Swapping residues in a minibinder against a Eubacteriales phosphoesterase

The target is a phosphoesterase from Eubacteriales, or possibly one domain of it. Its site combines strands, neighboring loops and helical surface, with aromatic side chains among charged ones.

Target sequence: MKILVVSDTHGYGEILEEIVKKENPIDVLIHCGDIEGQEDQIVSWAGCRTFMVSGNNDWGSDLPGQFFTSVGGCRIFATHGHRYQVYMGIDRLAAEAAKRGADICLFGHTHMPLIAEKNGVTVMNPGSLTYPRQEGRKPSYGIITGDKESGFSCEIRYVDKHSKT

Starting minibinder, 82 residues: MKKLTLKEALKELKKLMEELEDMDPEERQKIQREEFEKIAEQIKGLSKKEKKRVVWRMAMNPEDDEDFKEWVKEKFGIDLDQ

Predicted structure:
Amino acid sequence: MKILVVSDTHGYGEILEEIVKKENPIDVLIHCGDIEGQEDQIVSWAGCRTFMVSGNNDWGSDLPGQFFTSVGGCRIFATHGHRYQVYMGIDRLAAEAAKRGADICLFGHTHMPLIAEKNGVTVMNPGSLTYPRQEGRKPSYGIITGDKESGFSCEIRYVDKHSKT
Amino acid sequence: MKKLTLKEALKELKKLMEELEDMDPEERQKIQREEFEKIAEQIKGLSKKEKKRVVWRMAMNPEDDEDFKEWVKEKFGIDLDQ
């Protein structure tokens, strides 16, 4: 199983097409919110099963604010994070994910990549492909690999704008 | 029965998921199954691509993954494992 996780593209998600080509084959794409009108384009670029949640800038969309589902035996809780005060830390979000029995919790909103373990849940923010806020400001995305027997692995990968592969 | 466009079906699914969020899990599963059957009938006229979009939205529900996959395959001819 391989899942591509992205967030906070803010209407400028065109780089996602290149990322999908680089990372293929992927089984699922997950977008953690602040899509700002590019839902159809993201589905087209992904070319695979796609899950998306609404962010704080996606008001009026038909996207749900969160989801909890199983992919390849991995129980994933995903939300943009703005309703869980994620600028103050991940405690609320991790507690909710643990209550639901999630293996992995995905969020966005801060534009800062993060992988942390809390309450038995792996919590990941893929960062932003278009407006990174961490030091160095490299665009980033997340990758989930593995299966239920061997375990699931989360990784942050960075876009190198000087790479030609 | 009223036919739904893609946009209308996705809005109905958002509303449904929000209404079910706080229900007891057993009651939620029963109501969700009934409502998914209704939506499936209302979207029979949509293209296969549009039906996939609706099915993917339905798949955001955490209940009984194997039963759901089989229902989707039977109802729409879509294999969620592909």

The binder meets this site mainly through its first and third helices. No experimental affinity data support what follows; structures and outcomes alike are computed predictions. Each mutant adds one swap to the working design, the best binder so far, and is compared with it.

1. Arg53Met alters the binder's third helix, where the arginine forms salt bridges with target Glu39 and Asp40 and rests against Val43. Applied to this binder, the swap is predicted to be highly detrimental to binding. The mutant cannot be placed reliably on the target, so its contacts are unknown. Methionine is long and flexible but uncharged, and probably cannot replace arginine beside these acidic residues. Arg53 stays.

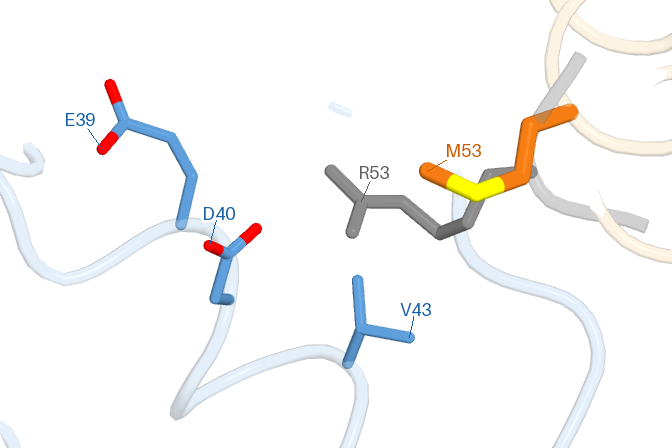
Arg53Met beside target Glu39, Asp40 and Val43, with the old side chain gray, the new one orange and target residues blue, as in all close-ups. The close-ups each come from a single predicted structure, whose polar contacts are dashed; the discussion ignores those that don't recur across predictions.

2. Pro62Val changes a binder loop residue that leans on target Phe68. Predicted binding goes up sharply. Val62 makes backbone hydrogen bonds with target Thr69 and Ser70. Elsewhere, binder Glu21 gains a salt bridge with target Arg100, and binder Met60 reaches target Met52. Proline lacks an amide hydrogen and restricts the chain, so replacing it plausibly lets the loop pair with the target's strand. This mutant becomes the working design.

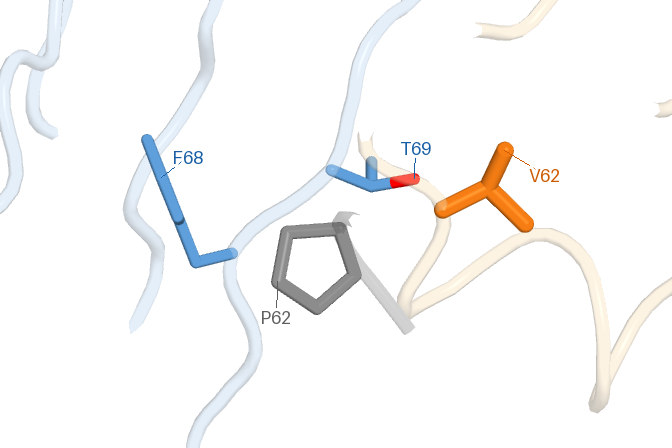
Pro62Val with target Phe68 and Thr69.

3. Glu21Phe replaces a glutamate in the binder's first helix that hydrogen-bonds to target Gln66 and pairs with Arg100. In comparison to the working design, the mutant shows a gain in predicted affinity. The ring nestles among target Gln66, Phe67, Phe68, Phe77 and Arg100, while its backbone hydrogen-bonds to Arg100. Binder Asp22 takes over the salt bridge, though it also comes near the like-charged target Glu96. Covering this aromatic patch seems worth more than glutamate's polar contacts. Phe21 is carried forward.

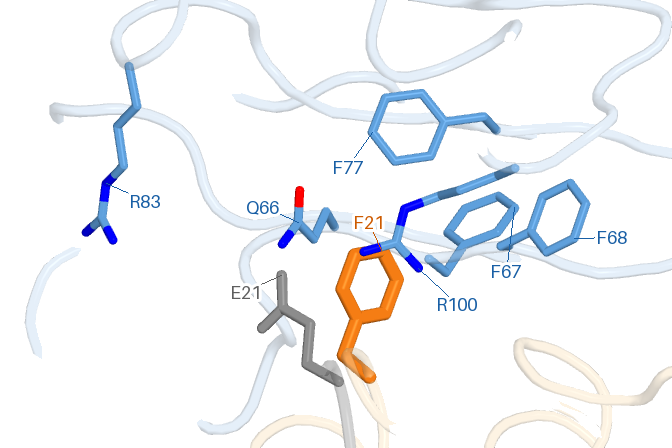
Glu21Phe among target Gln66, Phe67, Phe68, Phe77, Arg83 and Arg100.

4. Leu80Phe sits in a loop near the binder's C terminus, where leucine lies against target Arg49. Per the model, binding moves steeply downward. Phenylalanine still touches Arg49, and binder residues 60, 61 and 63 gain contacts with target Phe68, but binder Asp65 loses its hold on target Ser70, Val71 and Gly73. The larger ring may shift how the binder sits, at the expense of those contacts. Leu80 remains.

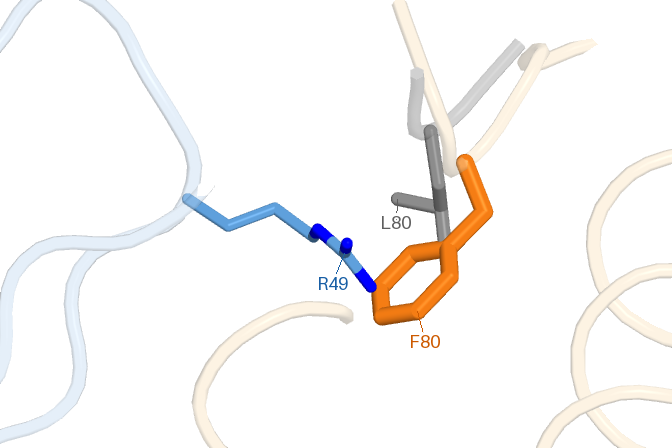
Leu80Phe next to target Arg49.

5. Ala59Leu enlarges a residue in the binder's third helix that touches target Phe51 and hydrogen-bonds to Thr69 through its backbone. This variant gives a predicted loss of affinity. Leucine keeps those contacts and adds one with target Arg49. However, binder Val62 and Asp65 lose their hydrogen bonds to target Ser70, and binder Trp56 leaves target Val43. The branched, nonpolar side chain appears to unsettle its neighbors, and the swap is dropped.

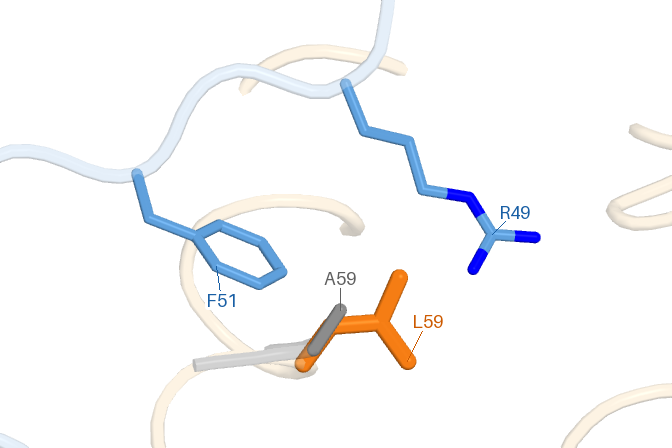
Ala59Leu with target Arg49 and Phe51.

6. Phe21Lys exchanges the binder ring that lies among target Gln66, Phe67, Phe68, Phe77 and Arg100. The swap is expected to do severe harm to binding. No dependable bound arrangement emerges. Lysine would offer the aromatic patch no flat face and would bring a positive charge toward Arg100, either of which could account for the result. The working design keeps Phe21.

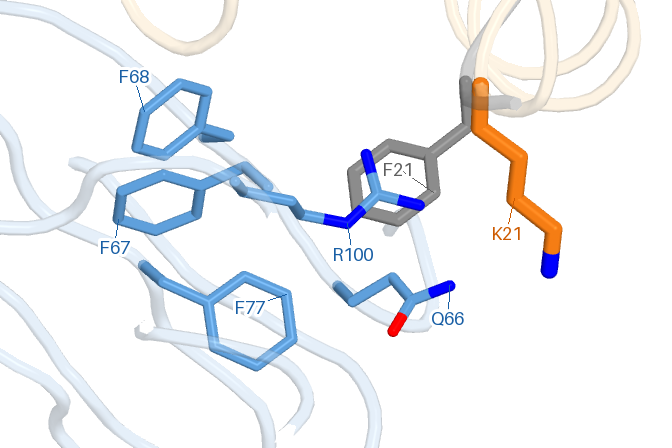
Phe21Lys laid onto the earlier design's pose, with target Gln66, Phe67, Phe68, Phe77 and Arg100.

7. Asp65Tyr falls in the binder's fourth helix. The aspartate sits against target Ser70 and Val71, hydrogen-bonding to Ser70 and to the backbone of Gly72 and Gly73. Computed binding drops a long way. Tyrosine instead touches and hydrogen-bonds to target Arg49, while binder Val62 loses its bond to Ser70 and binder Leu80 leaves Arg49. A compact carboxylate is well suited to accepting hydrogen bonds from a glycine-rich turn, a role the long ring apparently cannot fill. Asp65 is retained.

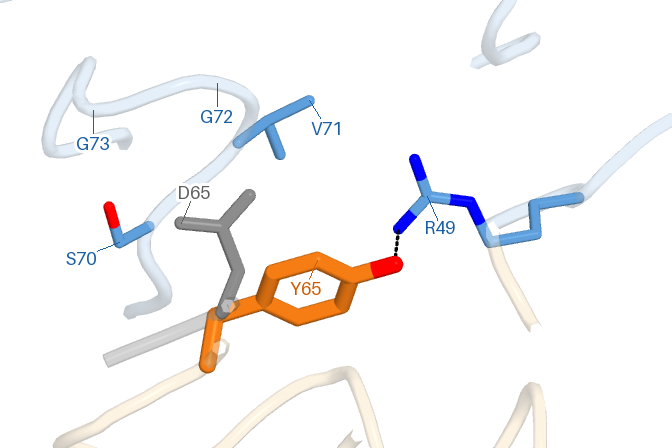
Asp65Tyr with target Arg49, Ser70, Val71, Gly72 and Gly73.

8. Trp56Arg changes a residue in the binder's third helix whose indole covers target Val43, Cys48 and Arg49. Against the working design, the mutant shows a large loss of predicted affinity. Its position on the target is too uncertain for contacts to be read. The likely costs are the missing broad, nonpolar surface and a new positive charge near Arg49. Trp56 stays.

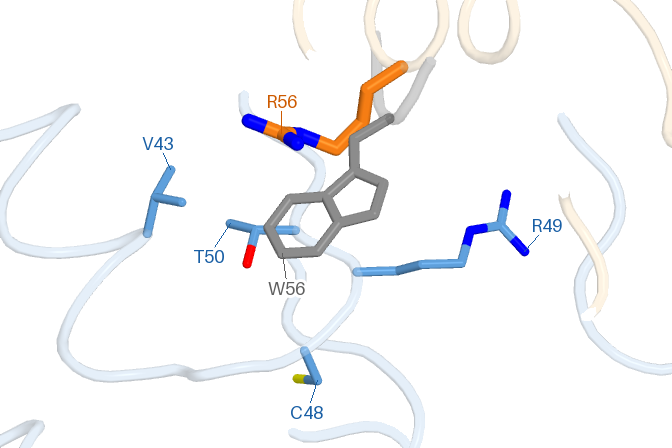
Trp56Arg beside target Val43, Cys48, Arg49 and Thr50.

9. Arg53Glu reverses the charge of a binder residue that now pairs with target Asp40 and rests on Val43. Modelled binding moves far downward. Glutamate sits close to Asp40 without either of arginine's interactions, and binder Arg57 slips off target Pro64. Attraction has presumably become repulsion, although the methionine mutant suggests that losing the arginine is costly even without an opposing charge. The swap is discarded.

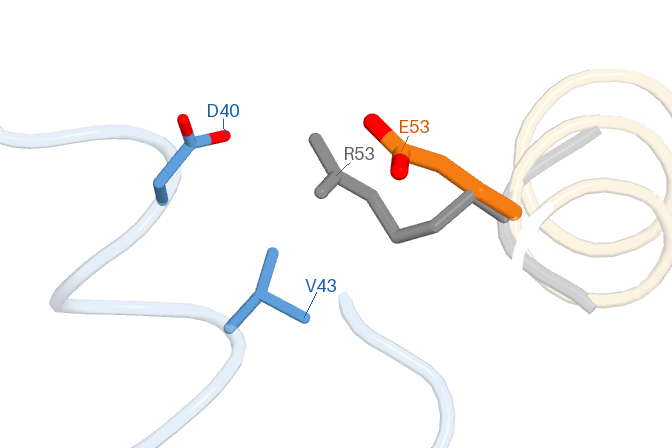
Arg53Glu with target Asp40 and Val43.

10. Met60Gln puts a polar side chain of similar length into the binder's third helix, where methionine contacts target Phe51, Met52, Pro64 and Phe67. Predicted affinity is roughly at parity. Glutamine still meets both phenylalanines and hydrogen-bonds to the backbone of Met52, but no longer reaches Pro64. Binder Arg57 also leaves Pro64, and binder Asp65 loses its bond to target Gly73. The new hydrogen bond may offset these losses. With no clear advantage, the working design keeps Met60.

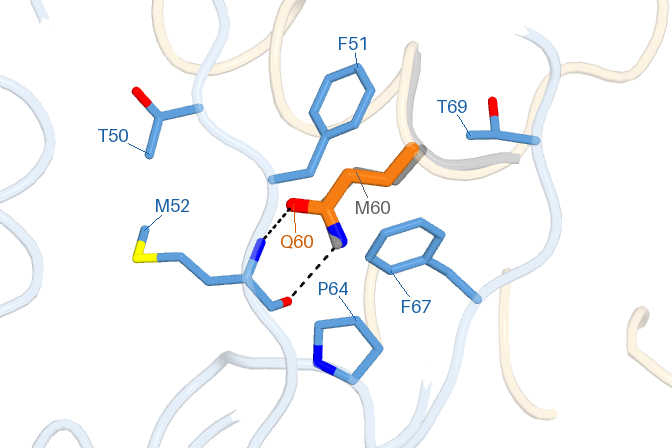
Met60Gln among target Thr50, Phe51, Met52, Pro64, Phe67 and Thr69.

11. Arg53Tyr places an aromatic ring where the binder's arginine meets target Asp40 and Val43. The swap is predicted to be strongly detrimental. Tyrosine preserves the contact with Val43 but forms no salt bridge, and binder Arg57 again loses target Pro64. Together with methionine and glutamate, this suggests that the position depends on a positive charge reaching Asp40. Arg53 remains.

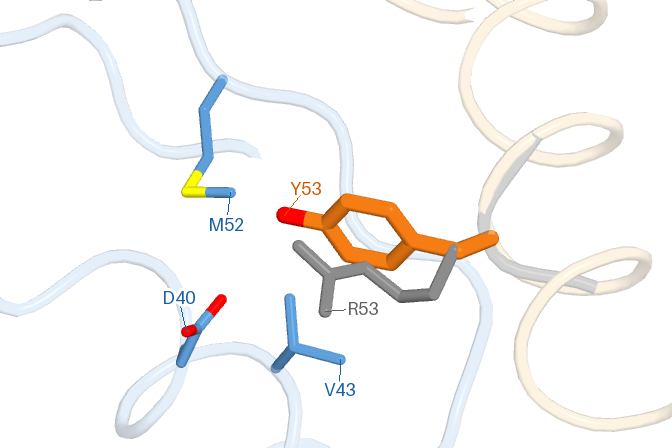
Arg53Tyr with target Asp40, Val43 and Met52.

12. Trp56Gln substitutes a smaller, neutral amide for the binder indole lying over target Val43, Cys48 and Arg49. Expected binding goes down. Glutamine touches only Arg49. Binder Asp65 gains a salt bridge with that arginine but gives up hydrogen bonds to target Ser70 and Gly73. The decline is milder than with Trp56Arg, consistent with both swaps losing nonpolar coverage and only arginine adding an unfavorable charge. Tryptophan is kept.

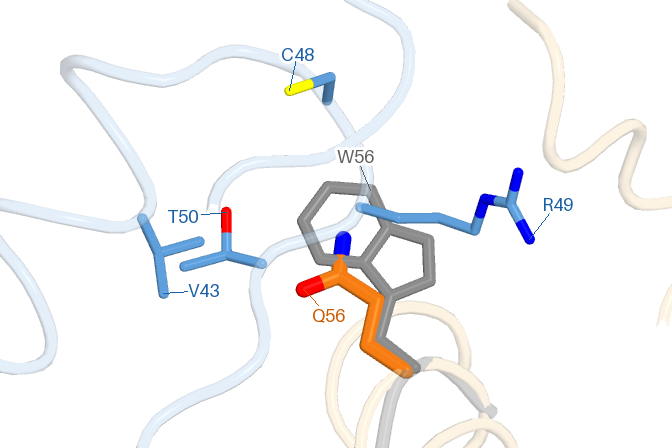
Trp56Gln beside target Val43, Cys48, Arg49 and Thr50.

13. Asn61Leu alters a binder loop residue that only grazes target Phe68 and Thr69. Compared with the working design, the mutant shows a large fall in predicted affinity. Leucine just brushes Phe68, so its own contacts explain little. Binder Asp65, however, loses contacts with target Ser70, Val71 and Gly72. Asparagine often stabilizes turns at helix ends, and here it may shape the loop that positions Asp65. Asn61 stays.

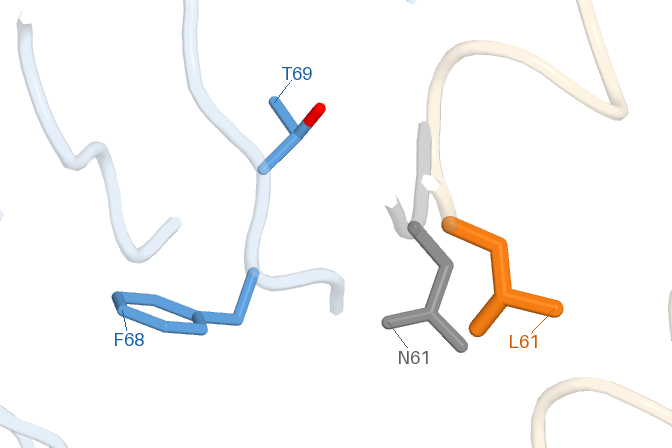
Asn61Leu near target Phe68 and Thr69.

14. Arg57Val shortens a side chain in the binder's third helix. The arginine forms a salt bridge with target Asp62, hydrogen-bonds to that residue's backbone and lies against Pro64. According to the model, binding moves downward. Valine makes no lasting contact with the target, probably because it has neither the reach nor the charge to engage this acidic loop. Arg57 is retained.

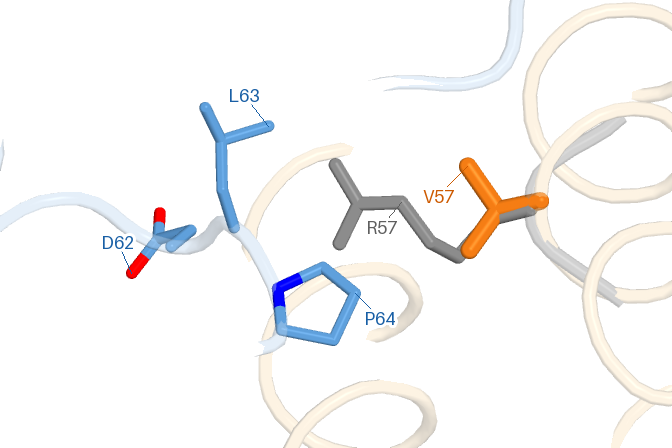
Arg57Val with target Asp62, Leu63 and Pro64.

15. Asp65Phe exchanges the binder carboxylate that engages the target stretch from Ser70 to Gly73. This variant brings a large predicted loss of affinity. Like tyrosine, phenylalanine ends up against target Arg49. Binder Arg53 and Trp56 also lose target Val43, and binder Ala59 loses target Phe51. With or without a hydroxyl, a ring seems unable to replace aspartate's hydrogen bonds to the turn. The working design is unchanged.

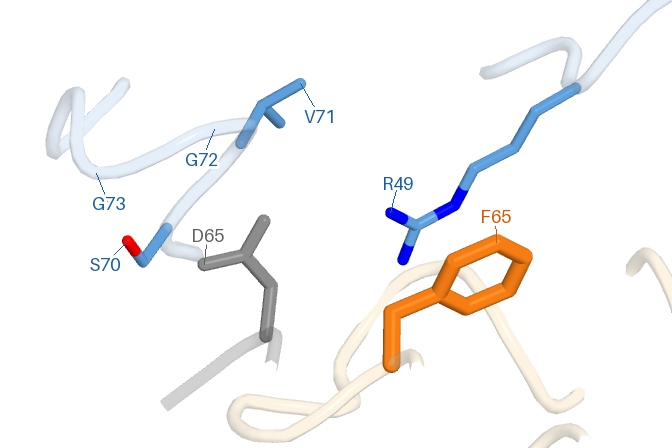
Asp65Phe with target Arg49, Ser70, Val71, Gly72 and Gly73.

16. Ala59His replaces the small binder residue that touches target Phe51 and makes a backbone hydrogen bond to Thr69. Applied to this binder, the swap is predicted to be beneficial. Histidine keeps both contacts, lies against target Arg49, and hydrogen-bonds to Arg49 and the backbone of Ser70. Binder Lys69 also no longer sits near the like-charged Arg49. Since leucine reaches Arg49 too yet fares worse, the gain probably comes from histidine's flat shape and polar nitrogens rather than added bulk. His59 is carried forward.

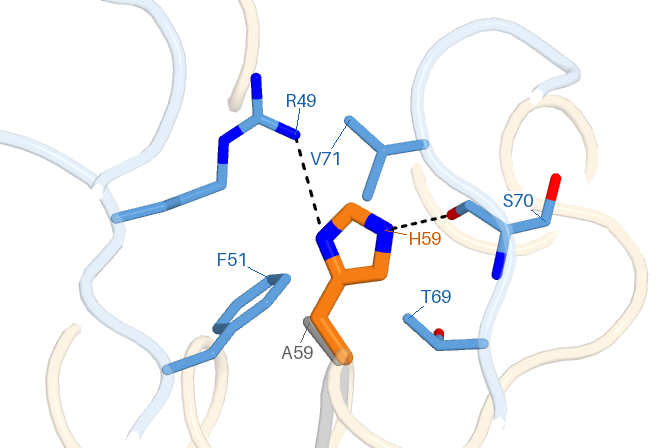
Ala59His among target Arg49, Phe51, Thr69, Ser70 and Val71.

The best design overall combines Pro62Val, Glu21Phe and Ala59His. It is predicted to bind far better than the starting binder, and its interface is modelled with confidence.

Final sequence: MKKLTLKEALKELKKLMEELFDMDPEERQKIQREEFEKIAEQIKGLSKKEKKRVVWRMHMNVEDDEDFKEWVKEKFGIDLDQ

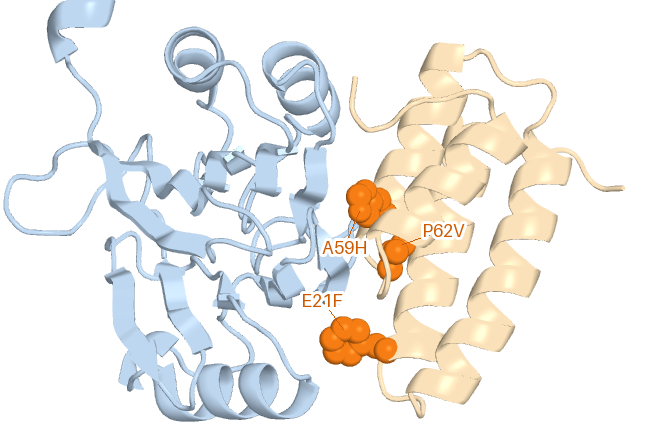
The final complex, with the target pale blue, the binder pale orange and side chains that differ from the start as orange spheres.

For this target, the predictions favor a binder with an aromatic ring at position 21, against the target's Phe67 and Phe77 patch, and tryptophan at 56, over target Val43, Cys48 and Arg49. They favor long, positive side chains at 53 and 57, facing target Asp40 and Asp62 respectively. Along the target stretch from Thr69 to Gly73, hydrogen bonding appears central, supplied by a polar ring at binder position 59, the backbone of valine at 62 and a compact aspartate at 65. Asparagine at 61 and leucine at 80 seem to support that arrangement, while position 60 accepts methionine or glutamine about equally.

The predictions argue against removing either arginine's charge, putting lysine at 21, using arginine or glutamine at 56, or restoring proline at 62. They also disfavor leucine at 59 or 61 and aromatic rings at 65 or 80, all of which coincide with lost hydrogen bonds around target Ser70.